# Substitutions in a minibinder against a TnsA endonuclease N-terminal domain-containing protein

The target was a TnsA endonuclease N-terminal domain-containing protein from Rhodobacterales.

Target sequence: MSYPFQQEGIRLPEPSLANRDVAAASKGHFTGHAVLGDGPGRIVQLESHHELQFCLCLAARPETGEIYEQVSFEWHDADGELHPHYFDFVVVQTDGAVIAYSVRPTYGVSDEFFEEMCRISDQARKAGFVADVRLLTEEDLDPVELFNAELLHSVREEDPEADEAARKAVRGMQGIETLEVLRDRAGCGAMGFRALIRLIRSRHLQLVSHERISPKSQVFKREQV

Starting binder sequence: QKEYYPYIIYYFEDDDGTYYKVSLEDGTMVEIVVTDDGIEVESSSDDEIEAEVDEDGEIRVRR

A model of the two together, with the target as the first chain:
Amino acid sequence: MSYPFQQEGIRLPEPSLANRDVAAASKGHFTGHAVLGDGPGRIVQLESHHELQFCLCLAARPETGEIYEQVSFEWHDADGELHPHYFDFVVVQTDGAVIAYSVRPTYGVSDEFFEEMCRISDQARKAGFVADVRLLTEEDLDPVELFNAELLHSVREEDPEADEAARKAVRGMQGIETLEVLRDRAGCGAMGFRALIRLIRSRHLQLVSHERISPKSQVFKREQV
Amino acid sequence: QKEYYPYIIYYFEDDDGTYYKVSLEDGTMVEIVVTDDGIEVESSSDDEIEAEVDEDGEIRVRR
Repeated sequence: MSYPFQQEGIRLPEPSLANRDVAAASKGHFTGHAVLGDGPGRIVQLESHHELQFCLCLAARPETGEIYEQVSFEWHDADGELHPHYFDFVVVQTDGAVIAYSVRPTYGVSDEFFEEMCRISDQARKAGFVADVRLLTEEDLDPVELFNAELLHSVREEDPEADEAARKAVRGMQGIETLEVLRDRAGCGAMGFRALIRLIRSRHLQLVSHERISPKSQVFKREQV
Repeated sequence: QKEYYPYIIYYFEDDDGTYYKVSLEDGTMVEIVVTDDGIEVESSSDDEIEAEVDEDGEIRVRR
């Protein structure tokens, strides 16, 4: 599915990365991919471990609607020459805002790189290509968000029996309960615990606190409008 | 000790080795690093955890 805007008509090209297994590490560089289930497999080849981590974090955020990787934008340098730039991610938020992200380790953020990104950002915003351009470094990784995003990714494959048991357990909730109490109510052991985490992933349950998901975590049922 | 097949979150490779991040049934995270020198395991719990990765890439964990 293509991004709704192209640069010339405020429309981005379709993602160039295909879903496929990563063959091997090359040239002393990271080679990563999604290895789980039938879910969206748009994360096939990423240039760094941080890009994989941020992809999972972005995908787990409540404001995220669609994610596209390796999105091109043509920009003019100071001499007026045209160049392509590739954003690591472009996120279409549920409110319709479009945000571009570039992932870079702090040691790679030179003055020259930063000035170039500012020029690209200014042009992309003025063209209506994105509402904002954001730079992500390892300092922007929240360990709690990352832990939870990784766990949410691990449970994405459905289990109809466990999912039904978890839904029944949640329908009986009164206020705030721990995941371990809900798991025991569902009666499916580990599969019930994973199904409850899937209900967090689908936003039918919400954590009370910003904390790593565990059996002790307190949750409440979200109202769906 | 019991043996488990953990849930794979992801894996990646670099010049030094192959890195797996996996979860156990209770949400415990385990990092497994396979190098020429062997297998190293780090866990989010205090339990002693051992891991094996076979030639086909299948992971077994003992807790």

All structures and effects reported here were predicted computationally rather than measured.

## 1. Tyr10Asn

Relative to the starting binder, Tyr10Asn weakened the predicted association with the target. Tyr10, on the binder's second strand, had hydrogen-bonded to target His49 and Glu150 and rested against His49, Leu52 and Leu56. The mutant could not be placed reliably, possibly because asparagine is too short and polar to cover the two leucines. The starting binder remained the parent.

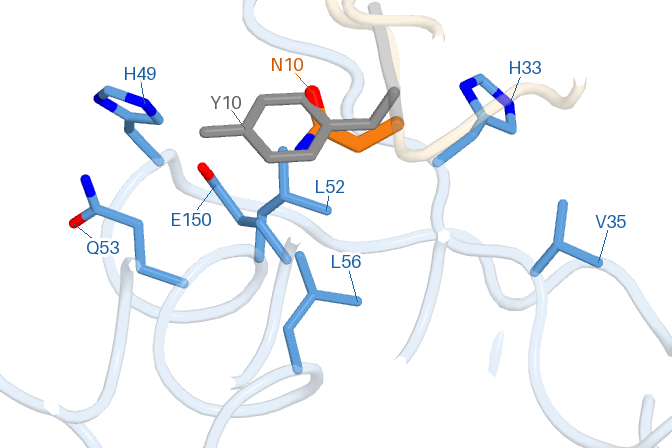
Tyr10Asn, with the old side chain in gray, the new one in orange and target residues, including His49, Leu52, Leu56 and Glu150, in blue. Here and below, any dashes link polar atoms that lie close in one sampled model; the text counts only contacts that most of the models share.

## 2. Tyr7Trp

The model indicated that Tyr7Trp weakened the interface. In the parent, Tyr7 of the second strand lay against target Arg194, whereas the mutant had no dependable binding position. Both aromatic rings can stack on arginine, so the indole's greater bulk may have been the difficulty. Tyr7 was kept.

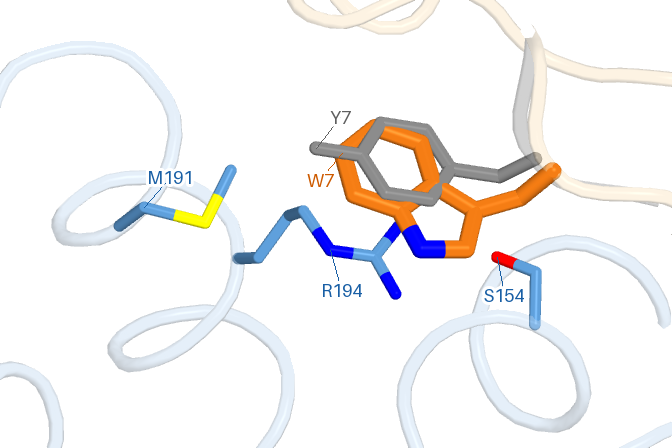
Tyr7Trp overlaid on the parent's pose, with target Ser154, Met191 and Arg194.

## 3. Ile8Met/Asp26Met

Carrying Ile8Met/Asp26Met, the binder was predicted to bind worse than the parent. Ile8, on the second strand, had made no consistent target contact, and loop residue Asp26 only grazed target Phe193 and Pro215. These sparse contacts did not explain the decline, and the mutant's placement was uncertain. Neither substitution was retained.

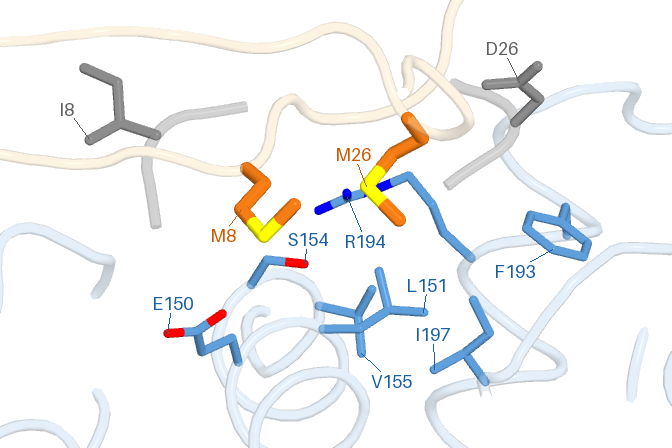
Ile8Met/Asp26Met overlaid on the parent's pose, near target Leu151, Ser154, Phe193 and Arg194.

## 4. Lys21Tyr/Asp26Leu

Predicted affinity following Lys21Tyr/Asp26Leu was lower. Lys21, on the binder's third strand, had formed a salt bridge with target Glu150, while Asp26 sat at the fringe of the interface. No reliable complex emerged, and the pair was discarded. Loss of the positive charge was a plausible cause, although the two effects could not be separated.

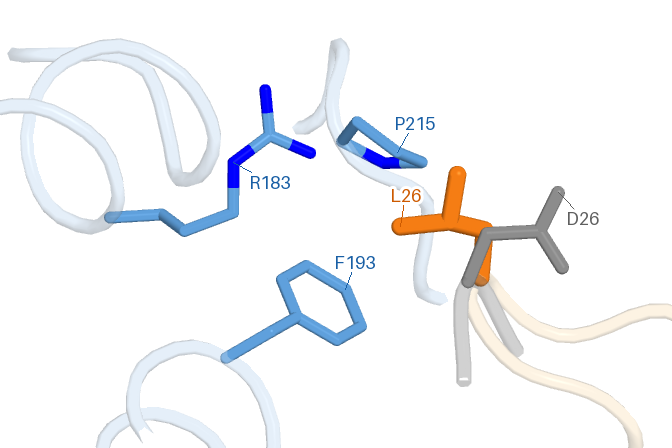
Asp26Leu with target Arg183, Phe193 and Pro215.

## 5. Tyr10Leu/Asp15Tyr

Against the parent, the Tyr10Leu/Asp15Tyr mutant lost on predicted affinity. Leucine preserved hydrophobicity at binder position 10 but could not reproduce tyrosine's hydrogen bonds or reach. Loop residue Asp15 had only brushed target Gly28. The mutant's binding mode was unresolved, either change could have contributed, and the parent stood.

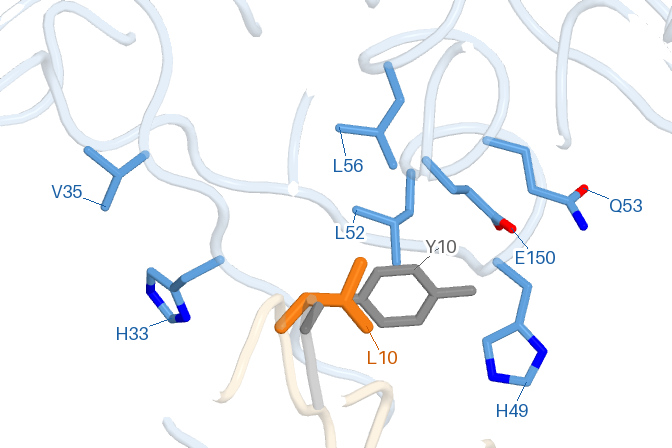
Tyr10Leu among target His49, Leu52, Leu56 and Glu150.

## 6. Ile9Val/Met29Leu

According to the prediction, Ile9Val/Met29Leu made the binder far better at holding the target. On the second strand, Ile9 had contacted target Glu150, His153 and Ser154. Val9 kept the first two contacts and added a backbone hydrogen bond to His153. On the fourth strand, Met29 had touched target Phe147, Glu150 and Leu151, whereas Leu29 touched only Phe147.

The more compact side chains may have let the binder's strands settle against this target helix, although their separate contributions were unknown. This mutant became the parent.

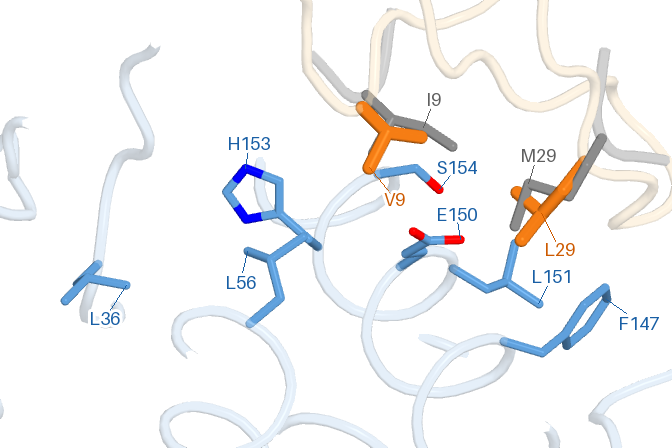
Ile9Val/Met29Leu with target Phe147, Glu150, Leu151, His153 and Ser154.

## 7. Asp14Glu

Relative to the new parent, Asp14Glu strengthened the modelled association. Asp14, on the second strand, had made only marginal contact with target His29, while Glu14 lay against target Phe30. The extra methylene presumably supplied reach without altering charge. Elsewhere, binder Lys21 stopped packing against target Glu150 but kept the salt bridge. Glu14 was carried forward.

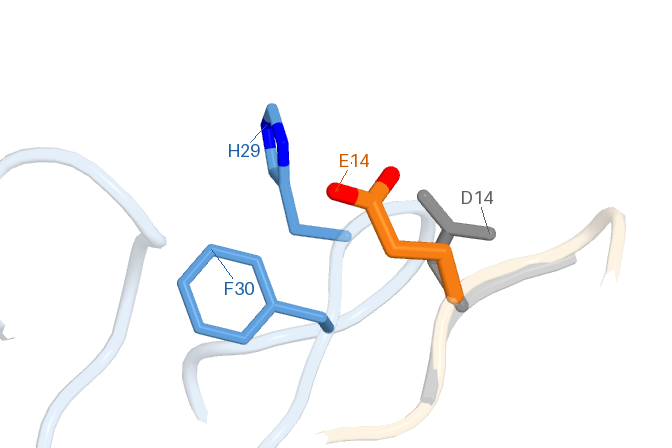
Asp14Glu beside target His29 and Phe30.

## 8. Tyr10Phe/Lys21Leu

In the model, Tyr10Phe/Lys21Leu greatly weakened the interface. It removed both the Tyr10 hydroxyl, suited to hydrogen bonding with target His49 and Glu150, and the Lys21 charge that paired with Glu150. The mutant could not be positioned with confidence and was dropped. Losing these polar interactions together may have been more than hydrophobic packing could offset.

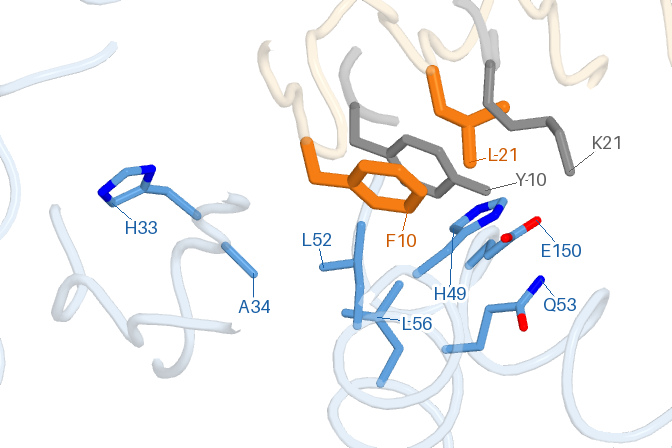
Tyr10Phe/Lys21Leu with target His49, Leu52, Leu56 and Glu150.

## 9. Arg62Phe

With Arg62Phe, the binder was expected to bind much like the parent. Neither side chain at this seventh-strand position made a persistent target contact, which probably explained why exchanging a charge for an aromatic ring mattered so little. Arg62 stayed.

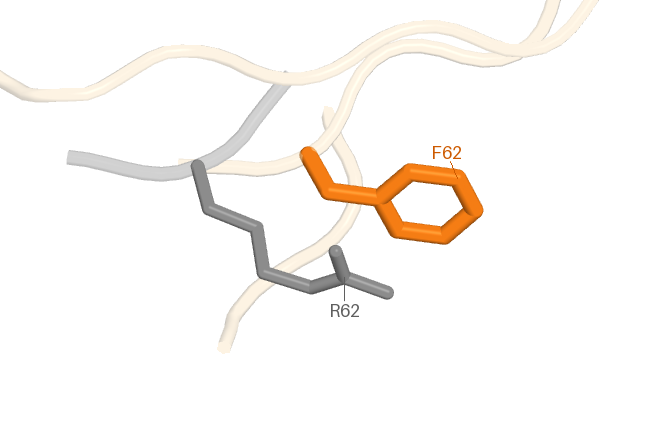
Arg62Phe, with no target residue close enough to be drawn.

## 10. Glu13Ser/Glu25Val

Computed affinity after Glu13Ser/Glu25Val turned out much lower. Glu13, on the second strand, had shared a backbone-to-backbone hydrogen bond with target Thr31, but Ser13 only skimmed target His29, Phe30 and Thr31. In a binder loop, Val25 kept Glu25's contact with target Ala190 and added Arg194, while binder Lys21 regained packing against target Glu150.

The added contacts did not compensate. Disturbed backbone pairing or the removal of two negative charges may have been responsible, and both substitutions were rejected.

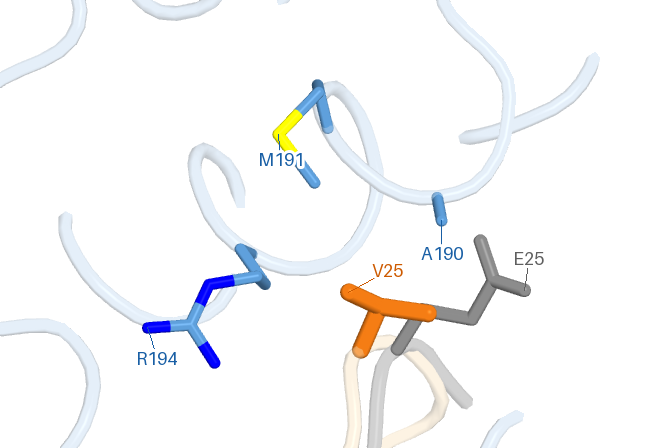
Glu25Val near target Ala190, Met191 and Arg194.

## 11. Phe12Glu/Ser44Arg

The Phe12Glu/Ser44Arg mutant lost heavily to the parent on predicted affinity. Phe12, on the second strand, had nestled against target Phe30 and His49, and loop residue Ser44 against target Phe147. Both substitutions put charges where neutral residues had met target rings, which may have spoiled the packing. The mutant had no trustworthy pose and was set aside.

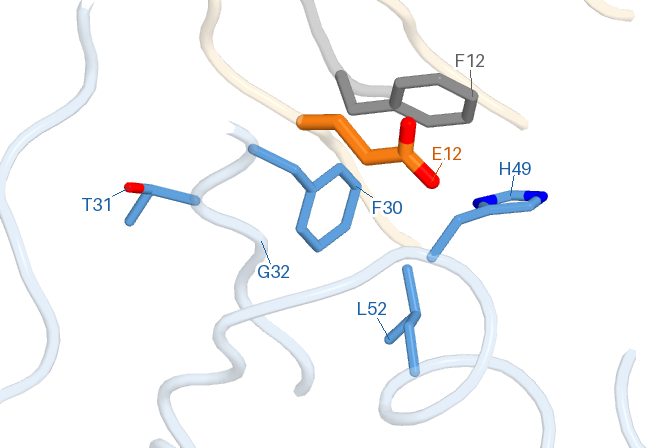
Phe12Glu with target Phe30, Gly32, His49 and Leu52.

## 12. Tyr11His/Asp15Glu

Tyr11His/Asp15Glu was predicted to make the binder better at holding the target. Tyr11, on the second strand, had lightly touched target Gly32 and His33, and His11 made no lasting contact. Glu15 packed against target Gly28, which Asp15 had only grazed. Binder Tyr19 also gained packing against target His49, as did binder Lys21 against target Glu150.

Glutamate's greater length offered one explanation, although this pair alone could not establish it. Both substitutions entered the parent.

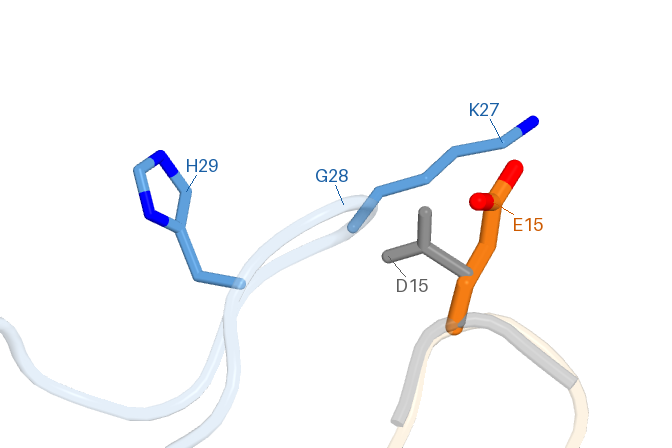
Asp15Glu beside target Lys27, Gly28 and His29.

## 13. Glu25Pro

Compared with the parent, Glu25Pro did not appreciably alter the predicted association. Packing against target Ala190 gave way to glancing contacts with Ala190, Met191, Phe193 and Arg194. A backbone hydrogen bond that the parent made from Ile8 to target Arg156 also disappeared. Neither that bond nor the Glu25 charge therefore seemed essential, but proline brought no gain and was not adopted.

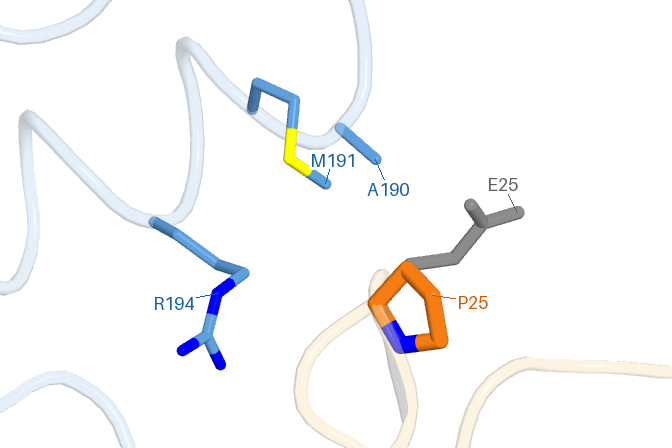
Glu25Pro near target Ala190, Met191 and Arg194.

## 14. Glu50Asp

The model showed Glu50Asp weakening the interface. This sixth-strand position had no regular target contact before or after the change. Nevertheless, backbone hydrogen bonds were lost from binder Ile8 to target Arg156 and from binder Val9 to target His153. Aspartate suits strands less well than glutamate, so an indirect effect on the binder's shape was possible. Glu50 was retained.

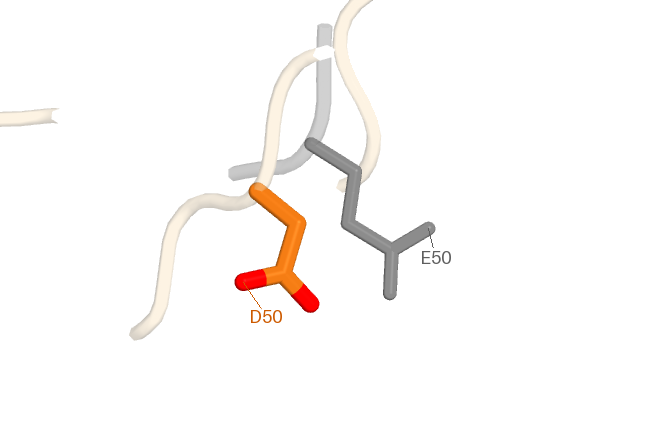
Glu50Asp, with no target residue near enough to appear.

## 15. Glu15Asp/Leu29Met

Carrying Glu15Asp/Leu29Met, which restored two starting residues, the binder was modelled as binding worse than the parent. Asp15 still contacted target Gly28, Met29 reached target Glu150 and Leu151 as well as Phe147, and binder Glu13 gained a backbone hydrogen bond to target Thr31. However, the backbone bonds of binder Ile8 and Val9 were lost, which may have outweighed these additions. The parent was unchanged.

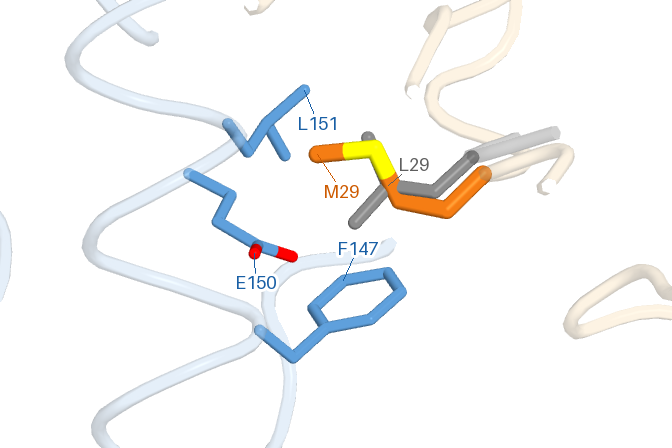
Leu29Met with target Phe147, Glu150 and Leu151.

## 16. Glu15Asp

Predicted affinity following Glu15Asp alone was lower. The loop residue exchanged its contact with target Gly28 for packing against His29 and a hydrogen bond to that residue's backbone. Binder Val9 and Glu14 gained packing against target Ser154 and Phe30, respectively. Against this, binder Tyr10 lost packing against target His49, and the Ile8 and Val9 backbone bonds again disappeared.

This single reversion supported a contribution from Glu15, which was kept. Its length may have let the binder engage the target loop without disturbing the far end of the second strand.

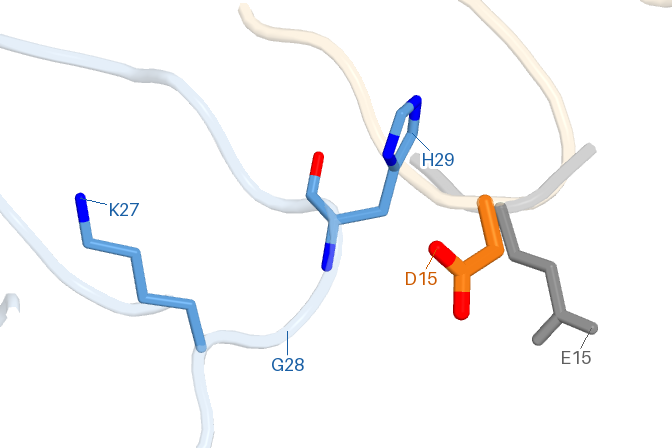
Glu15Asp beside target Lys27, Gly28 and His29.

## 17. Phe12Trp/Glu25Met

Against the parent, Phe12Trp/Glu25Met lost by a wide margin on computed affinity. Binder Phe12 had contacted target Phe30 and His49, and binder Glu25 had contacted target Ala190. The mutant had no well-defined placement and was discarded. Since position 25 had tolerated proline, crowding by tryptophan was a reasonable suspicion, but an effect of methionine could not be excluded.

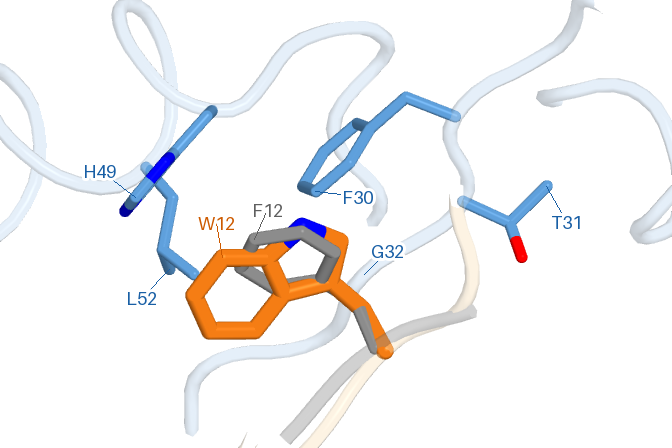
Phe12Trp overlaid on the parent's pose, with target Phe30, Gly32, His49 and Leu52.

## 18. His11Val

According to the prediction, His11Val made the binder no better or worse at holding the target. Histidine had made no stable contact, and valine only brushed target Gly32 and His33. Binder Phe12 gained contacts with target Gly32, Leu46 and Ser48, while binder Tyr10 lost its hydrogen bond and packing with target Glu150. These changes may have balanced out, and His11 remained.

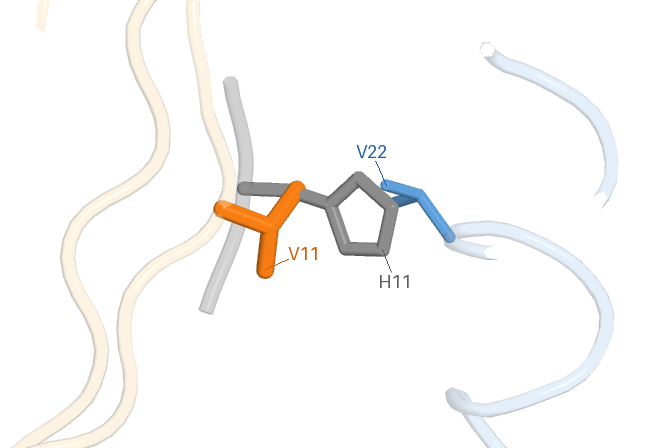
His11Val with target Val22.

## Best design and interface preferences

The best design carried Ile9Val/Tyr11His/Asp14Glu/Asp15Glu/Met29Leu. It had a confidently modelled interface and was predicted to bind far better than the starting binder.

Final binder sequence: QKEYYPYIVYHFEEEDGTYYKVSLEDGTLVEIVVTDDGIEVESSSDDEIEAEVDEDGEIRVRR

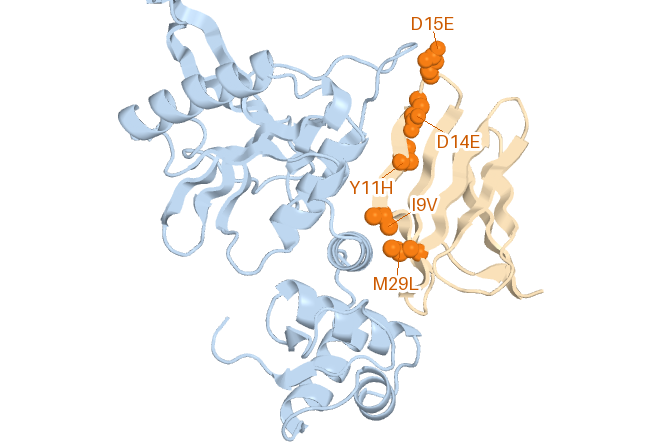
The whole final complex, with the target in pale blue, the binder in pale orange and the side chains that differ from the start as orange spheres.

The predictions favored an interface built around the binder's second strand. Tyr7 met target Arg194, Tyr10 covered target Leu52 and Leu56 while hydrogen-bonding to His49 and Glu150, and Phe12 met target Phe30 and His49. Binder Lys21 supplied a positive charge opposite target Glu150. The compact hydrophobic residues Val9 and Leu29, introduced together, suited the target helix bearing Phe147 and His153. Glutamate was preferred to aspartate at binder positions 14 and 15, beside the target's Gly28 to Phe30 loop.

Binder positions 11, 25 and 62 each tolerated a single substitution without benefit. By contrast, every mutant that replaced Tyr7, Tyr10, Phe12, Glu13 or Lys21 fared worse, although the last three were changed only in pairs. The predictions thus favored preserving the size and chemistry of these side chains and avoiding changes, even distant ones, that cost both the Ile8 and Val9 backbone hydrogen bonds.